A binder to this site on a MarR family winged helix-turn-helix transcriptional regulator from Streptomyces had to fit a mostly helical surface of mixed chemistry, where methionines and small nonpolar residues lay among histidines, arginines and acids. All structures and binding outcomes here were computed, not measured.

Target sequence: MTSRTTALDRLLTLAGRLTEVMERGMAERGLNRAQATLLMVLHHGGPTVQRGLSQALGVTPRHVTGLVDTLEAEGWVERRPHPTDRRASMVTLTTKGEAAVTTMNEERRNWAEQLFAKVPESELHTFIAILDTLDSCVAPKGEQPHCAS

Starting antibody Fv: VH: QVQLPESGPRLVKPSETLSLTCSVSGESSSSDGEYLTWIRQHPGKGLEWIGNIRENGDTYYSPSLKTRLTISIDTSKNQFYLRLNSATAADTAVYYCARSQGILTDKHKPYVRTRVWGQGTTVTVSS VL: DIVMTQSPLSLPVTPGEPASISCRSSQSLLTFNFVDILDWYLQKPGQSPQLLIYLARLRSSGVPDRFSGSGSGTYFTLKISRVEAEDVGVYYCMQTNETPPTFGQGTKVEIK

This is the structural model for those sequences.
């Protein structure tokens, strides 16, 4: 097993464990990944029509309608009138939704501090640079990798 | 409709203070997501973010300009201001004021979705 | 500072044909809350910049469907499915994931 093979195996194993921890944290709040992502899009983008959410999440309009209906019923989001199109509505975070996003972001920030607590700052910067280099080598399906020699 | 006229062109001598005023007109949402922003465009070059201010007075500055930079607001006049001390030739640019929409739950990150831009004013720093 | 690199810097186009502009960041723009913090602006000749695309793929109000954004992490693409004469100008990508917000160098789109 080469050093490169060892590094890849360790990365995949750690990524799997970290993903489980994050999904468990979302589940404790009653949210799955799709729901949490929808709330984050509204957090960063502000009020958004359902077609925009379909684009951002990469899912069908019917799927978005189901997500929004569930999130609205549970009080995370609400529909408000579109400012210029009276037939459309804007999906908007409620106070409950904003508080949840804020709390999740703070908890994740605190977890990152704990996770990297024993990693010197210089090594952390190097680690981030390596991850970004690797990211440039992993192309989405149907696209060319962007690794330069 | 929101309009953001900047004060007219300026010729500024090196070491002097560059001062600009942006008048804010039209309706604005006073929600927690709105910032007033300064951005500049260097001759023949791209855009550079300078800083922004919330209506409550909280400011966020570009680290490279922070020691020379003051952004302030006068809500009674619907104006906000840029002061850049100790001007140099590198400060020659078209200066835009703008409205940006932000997300406040990450207070260390300035917001930058900039939907409304002023027409720009040229400032030249030259002897 | 996050460095944003656009390609190409000059893009001559024929009306009716597709066009594509890329933007690469020196750091990932995907936040740990699953959203890419990348915007696209268009500055038409003699005008101020205008917001075109935000969060990598959402069209701003009034932006035609022929504009689309894609990509994630460190590599992003703006596509125009059928270029029109009014689409000429300089296109900028911008990140706001880290302070200070930074722009790409610009891509000048002009008619052949």
């Amino acid at each position: 097993m080469t050093s490169r093979t060892t590094a890849l195996d360790r990365l995949l194993t750690l990524a799997g464990r970290l993903t489980e921890v994050m999904e468990r944290g979302m589940a404790e709040r009653g949210l799955n990944r799709a729901q949490a992502t929808l709330l984050m899009v509204l957090h960063h983008g502000g009020p958004t029509v359902q077609r925009g959410l379909s684009q951002a999440l990469g899912v069908t309009p019917r799927h978005v309608t189901g997500l929004v209906d569930t999130l609205e019923a549970e009080g995370w989001v609400e529909r408000r009138p579109h400012p210029t199109d009276r037939r459309a509505s804007m999906v908007t975070l409620t106070t409950k939704g904003e508080a949840a996003v804020t709390t999740m972001n703070e908890e994740r920030r605190n977890w990152a501090e704990q996770l990297f607590a024993k990693v010197p700052e210089s090594e952390l910067h190097t680690f981030i640079a390596i991850l970004d280099t690797l990211d440039s080598c992993v192309a989405p399906k149907g696209e060319q990798p962007h690794c330069a020699s | 409709q929101v309009q953001l006229p900047e004060s007219g062109p300026r010729l500024v001598k090196p070491s002097e203070t560059l001062s600009l005023t942006c008048s804010v007109s039209g309706e604005s949402s006073s929600s927690d997501g709105e910032y007033l922003t300064w951005i500049r465009q260097h001759p023949g070059k791209g855009l550079e973010w300078i800083g922004n201010i919330r209506e409550n007075g909280d400011t966020y500055y570009s680290p490279s300009l922070k020691t020379r930079l003051t952004i302030s607001i006068d809500t009674s006049k619907n104006q906000f201001y840029l002061r850049l001390n100790s001007a140099t030739a590198a400060d020659t640019a078209v200066y835009y004021c703008a409205r940006s929409q932000g997300i406040l739950t990450d207070k260390h990150k300035p917001y930058v979705r900039t939907r409304v831009w002023g027409q720009g004013t040229t400032v030249t720093v030259s002897s | 500072d996050i460095v944003m690199t656009q390609s190409p810097l000059s893009l001559p186009v024929t009306p009716g044909e597709p066009a594509s502009i890329s933007c690469r960041s020196s750091q990932s723009l995907l936040t740990f809350n699953f959203v890419d913090i990348l915007d696209w602006y268009l500055q038409k000749p003699g005008q101020s910049p205008q917001l075109l695309i935000y969060l990598a793929r959402l069209r701003s109000s009034g932006v035609p469907d022929r504009f689309s954004g894609s990509g994630s992490g460190t590599y992003f693409t703006l596509k125009i499915s059928r270029v029109e004469a009014e689409d000429v100008g300089v296109y900028y990508c911008m990140q706001t994931n880290e302070t200070p917000p930074t722009f790409g160098q610009g891509t000048k789109v002009e008619i052949k």

Binder residues are marked heavy or light, and all others are the target's. Numbering is sequential along each chain. Each candidate was made from the best design so far, called the parent.

The first candidate combined heavy V112→P in CDR-H3 with light N33→F in CDR-L1. The valine had no steady target contact, while the asparagine lay against M40. With both changes in place, the binder was predicted to outperform the starting design, and it became the parent. The proline stayed off the target, but the phenylalanine reached M26, A36 and M40. An aromatic ring plausibly suited this nonpolar patch better than an amide, although neither change was tested alone.

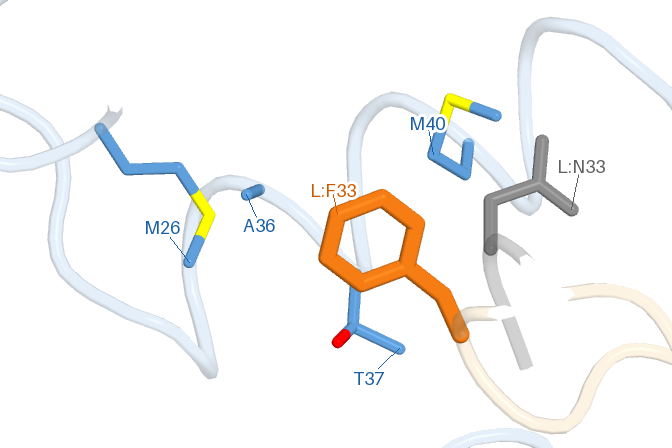
Light N33→F beside target M26, A36, T37 and M40, with the old side chain gray, the new one orange and target residues blue. The close-ups each come from a single predicted structure, whose polar contacts are dashed; some don't hold up in repeat predictions, and the text doesn't count them.

Light V35→A shortened a CDR-L1 side chain that rested on V41 and H44. Compared with the parent, this candidate showed a large loss of predicted affinity and was dropped. No reliable pose emerged, so it could only be inferred that alanine was too small to maintain that packing.

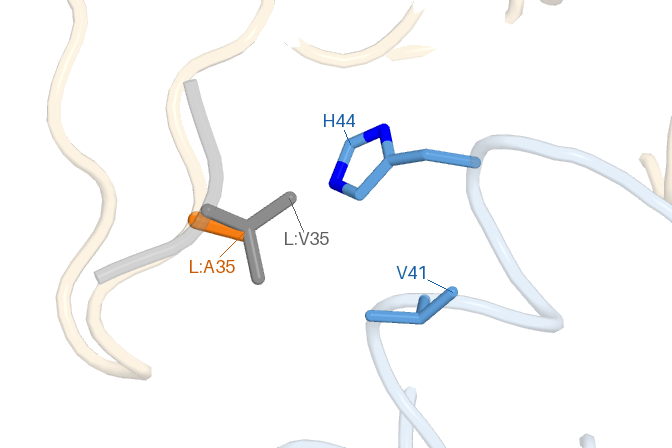
Light V35→A with target V41 and H44.

Heavy I103→S in CDR-H3 came with light F32→L in CDR-L1. The isoleucine had touched H43, and the phenylalanine M22. The pair was predicted to favor complex formation and was carried forward. The serine only grazed E98, while the leucine kept the M22 contact. These contacts did not explain the gain or show which change produced it.

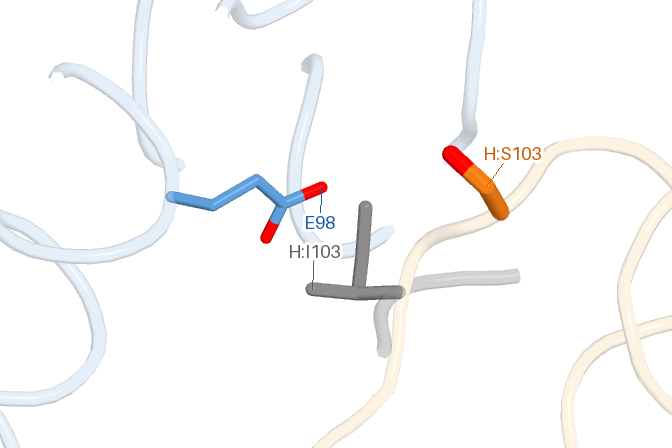
Heavy I103→S with target E98.

Heavy L104→P replaced a CDR-H3 leucine that leaned on H43. With proline in place, the binder roughly matched the parent in the prediction, and the parent was kept. The proline made no lasting contact, suggesting that the leucine's packing contributed little.

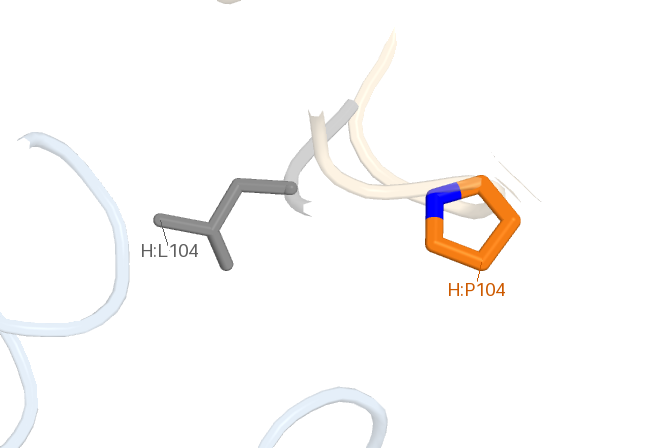
Heavy L104→P, with no target residue near enough to draw.

Light F33→K was paired with light L58→P in CDR-L2. The ring had covered M26, A36, T37 and M40, and the leucine G52, Q55 and A56. Predicted affinity fell far below the parent's, and neither change was kept. The proline retained the leucine's partners, but the lysine found none and the pose shifted. Light L32 gained R108, while heavy H108 lost R109, light Y54 lost G45 and light R57 lost its backbone hydrogen bond to Q55. A charge probably suited the nonpolar patch poorly, though proline may also have strained its loop.

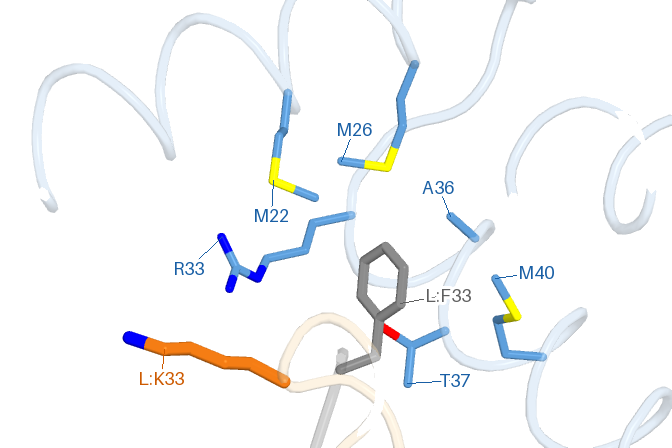
Light F33→K with target M22, M26, R33, A36, T37 and M40.

Light Y54→S changed a framework tyrosine that lay against G45. It was predicted to disfavor complex formation, so tyrosine stayed. The serine had no steady contact, and the backbone hydrogen bond from light R57 to Q55 disappeared. Glycine leaves the backbone accessible to a broad ring, and serine was probably too short to reach it.

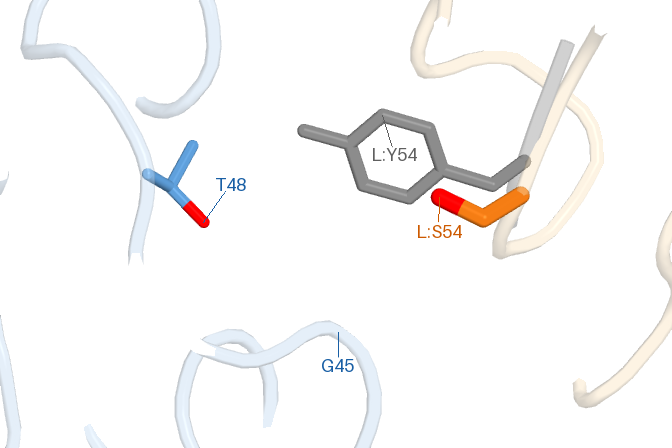
Light Y54→S with target G45 and T48.

Light V35→T and light R57→L altered a valine touching H44 and a CDR-L2 arginine whose backbone bonded to Q55. With these in place, the modelled binder greatly underperformed the parent and was set aside. The leucine preserved the backbone bond, but the threonine only brushed V41 and H44, and heavy H108 lost R109. Trading a methyl for a hydroxyl may have weakened nonpolar packing, although removing the arginine could also have mattered.

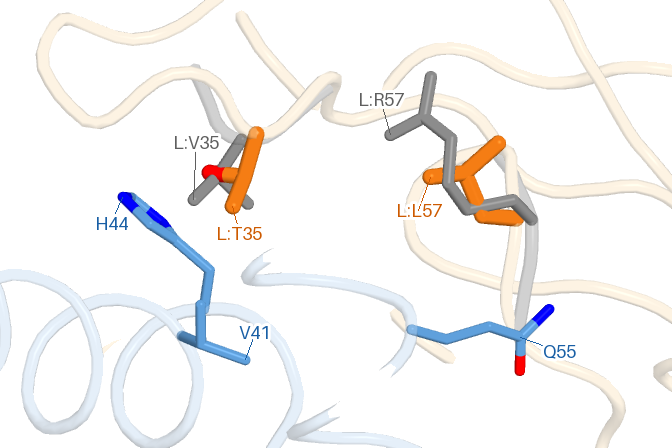
Light V35→T and light R57→L with target V41, H44 and Q55.

Heavy Q101→S in CDR-H3 accompanied the reversion light L32→F. The glutamine had skimmed P47, and the leucine had contacted M22. Relative to the parent, the candidate lost predicted affinity and was not retained. The serine had no stable partner. The phenylalanine touched M22 and R33 and made a backbone hydrogen bond to R33, but light V35 lost H44. The larger ring may have gained its contacts at the expense of the rest of the loop, though its effect was not isolated.

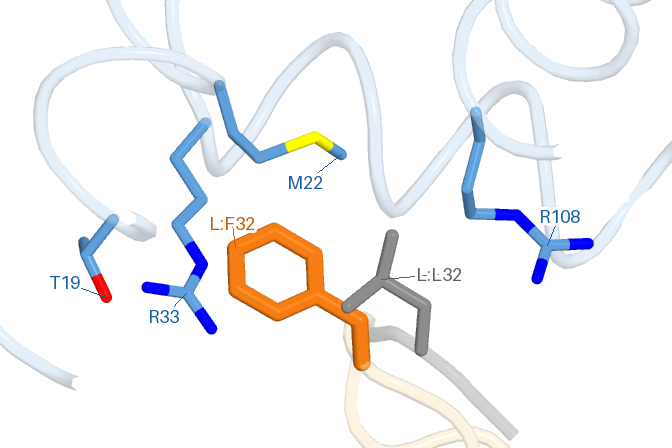
Light L32→F with target T19, M22, R33 and R108.

Light L32→E put an acid in place of the leucine on M22. The change was predicted to strongly disfavor complex formation and was discarded. The glutamate lay against R108 instead, with no salt bridge seen. It likely gave up a hydrophobic contact and gained too little to pay for desolvating its charge.

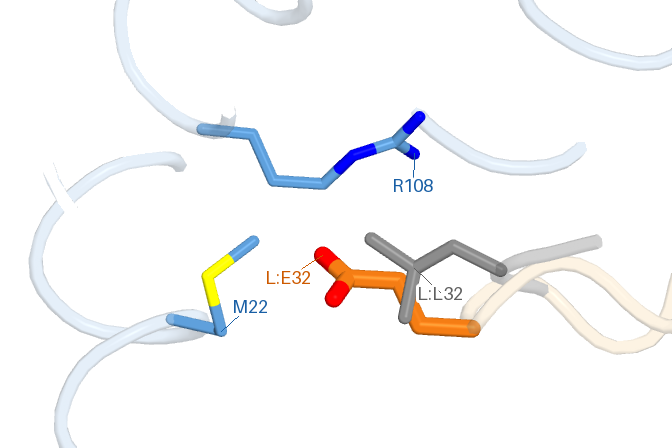
Light L32→E with target M22 and R108.

Heavy L104→S and heavy D106→R changed two CDR-H3 residues that touched H43, the aspartate also forming a salt bridge with R109. With both in place, the binder was expected to underperform the parent, which was retained. The serine hydrogen-bonded to E98, and the arginine made no steady contact. Light T74 gained a backbone hydrogen bond to D135, while light R57 and light L58 lost Q55. Reversing the charge opposite R109 was a plausible cause, but was not tested separately.

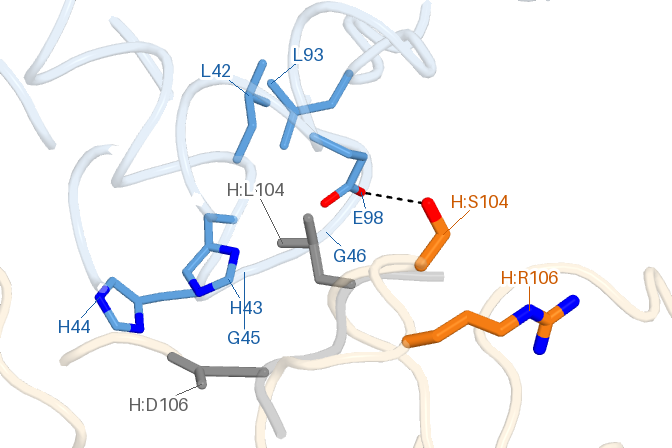
Heavy L104→S and heavy D106→R with target residues including H43, H44, G45 and E98.

Heavy Q101→N and heavy G102→W replaced CDR-H3 neighbors that scarcely reached P47. The candidate showed essentially no change in predicted affinity, so the parent stood. The asparagine stayed off the target, and the tryptophan settled on G45 and G46, while heavy R113 lost its hydrogen bond to the G45 backbone. The new packing and the lost bond may have offset each other.

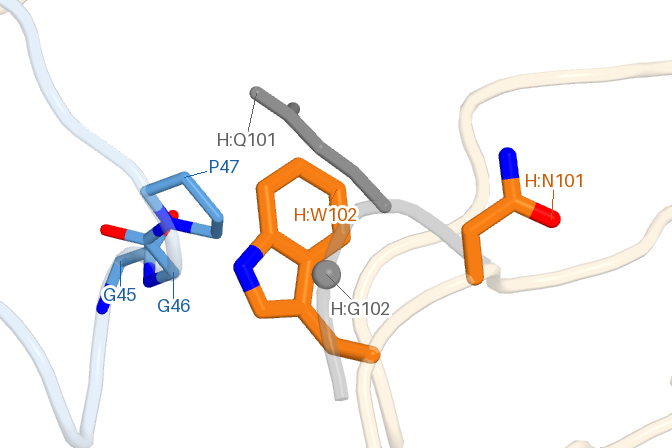
Heavy Q101→N and heavy G102→W with target G45, G46 and P47.

Light T31→M in CDR-L1 was combined with light L58→F. The threonine had grazed H44, and the leucine had fitted against G52, Q55 and A56. In the model, the pair strongly disfavored complex formation and was dropped. The methionine reached R108, and the phenylalanine touched V41 and A56. The pose shifted, with light V35 losing H44 and light R57 its bond to Q55. Either bulkier side chain could have displaced the binder.

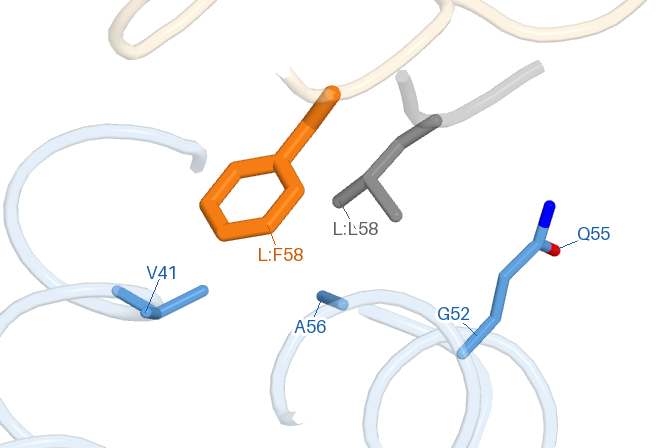
Light L58→F with target V41, G52, Q55 and A56.

Light V35→I added one carbon to the valine resting on H44. With isoleucine in place, the binder was predicted to outperform the parent and replaced it. The side chain now spanned M40, V41 and H44, although heavy R113 lost its bond to the G45 backbone. Fuller nonpolar packing was the likely reason, consistent with the poor predictions for the candidates carrying alanine or threonine here.

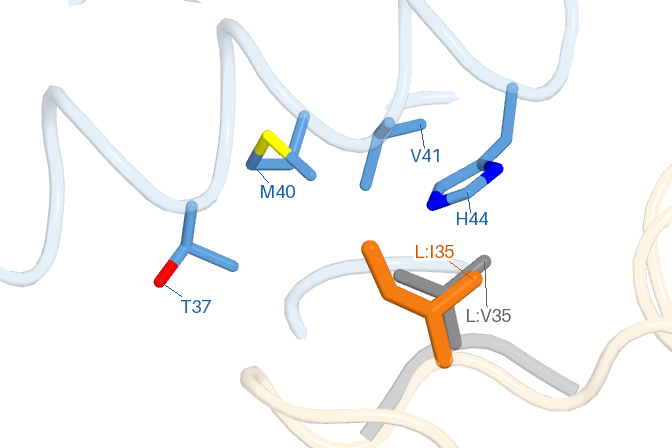
Light V35→I with target T37, M40, V41 and H44.

Light L32→S was tried with light R57→L. In the new parent, the leucine sat on M22 and the arginine made only glancing contact with Q55. Computed affinity declined, and neither change was adopted. The serine still touched M22, and the new leucine met Q55 through both packing and a backbone hydrogen bond. Heavy R113 regained G45, and light S70 hydrogen-bonded to E143. These added contacts did not explain the loss, though serine may have covered the methionine less well.

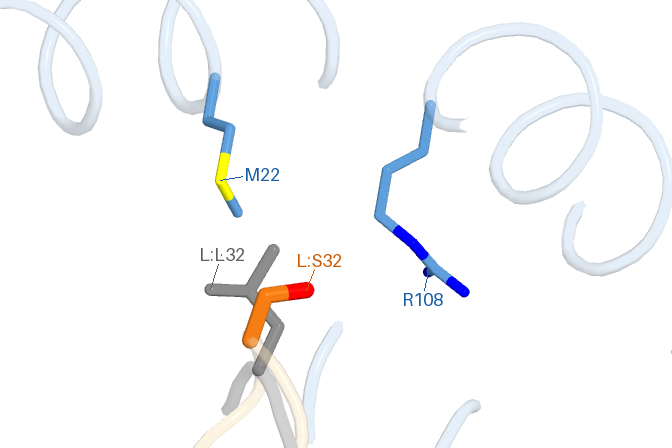
Light L32→S with target M22 and R108.

Heavy P110→I and heavy Y111→S changed CDR-H3 residues with no persistent target contact. They were predicted to leave complex formation about the same and were not carried forward. Neither replacement engaged the target, which probably explained the tolerance.

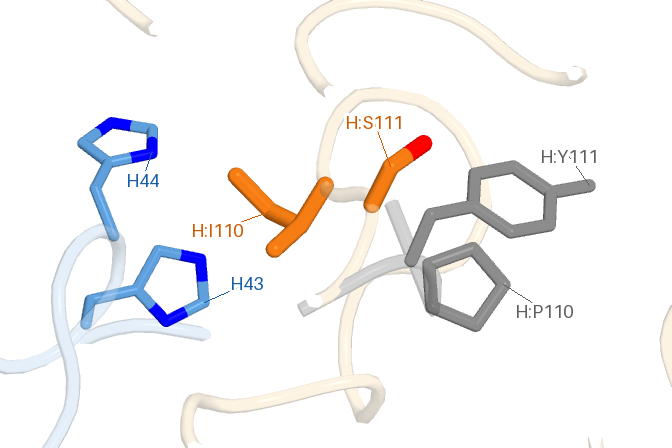
Heavy P110→I and heavy Y111→S with target H43 and H44.

The best design overall carried heavy I103→S, heavy V112→P, light F32→L, light N33→F and light V35→I. It was predicted to bind far better than the start, with moderate confidence in the modelled interface.

Final sequence: VH: QVQLPESGPRLVKPSETLSLTCSVSGESSSSDGEYLTWIRQHPGKGLEWIGNIRENGDTYYSPSLKTRLTISIDTSKNQFYLRLNSATAADTAVYYCARSQGSLTDKHKPYPRTRVWGQGTTVTVSS VL: DIVMTQSPLSLPVTPGEPASISCRSSQSLLTLFFIDILDWYLQKPGQSPQLLIYLARLRSSGVPDRFSGSGSGTYFTLKISRVEAEDVGVYYCMQTNETPPTFGQGTKVEIK

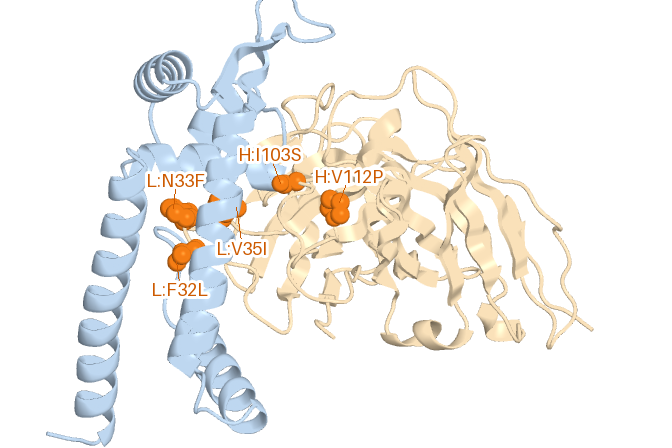
The whole final complex, with the target pale blue, the binder pale orange and side chains that differ from the start as orange spheres.

The predictions favored nonpolar side chains of suitable size on CDR-L1: leucine at light 32 against M22, phenylalanine at light 33 across M26, A36, T37 and M40, and isoleucine at light 35 against M40, V41 and H44. Light Y54 on G45 was preferred to serine. The best design also kept light L58 on G52, Q55 and A56, and the acid heavy D106 paired with R109, though the evidence for these two, as for light F33, came from paired changes. Heavy 101, 102, 104, 110 and 111 each tolerated a replacement without predicted gain. The predictions argued against charge at light 32 and against shrinking light 35 or 54. Less directly, they disfavored charge at light 33, small polar residues at light 32 or 35, proline or an aromatic ring at light 58, and a positive charge at heavy 106.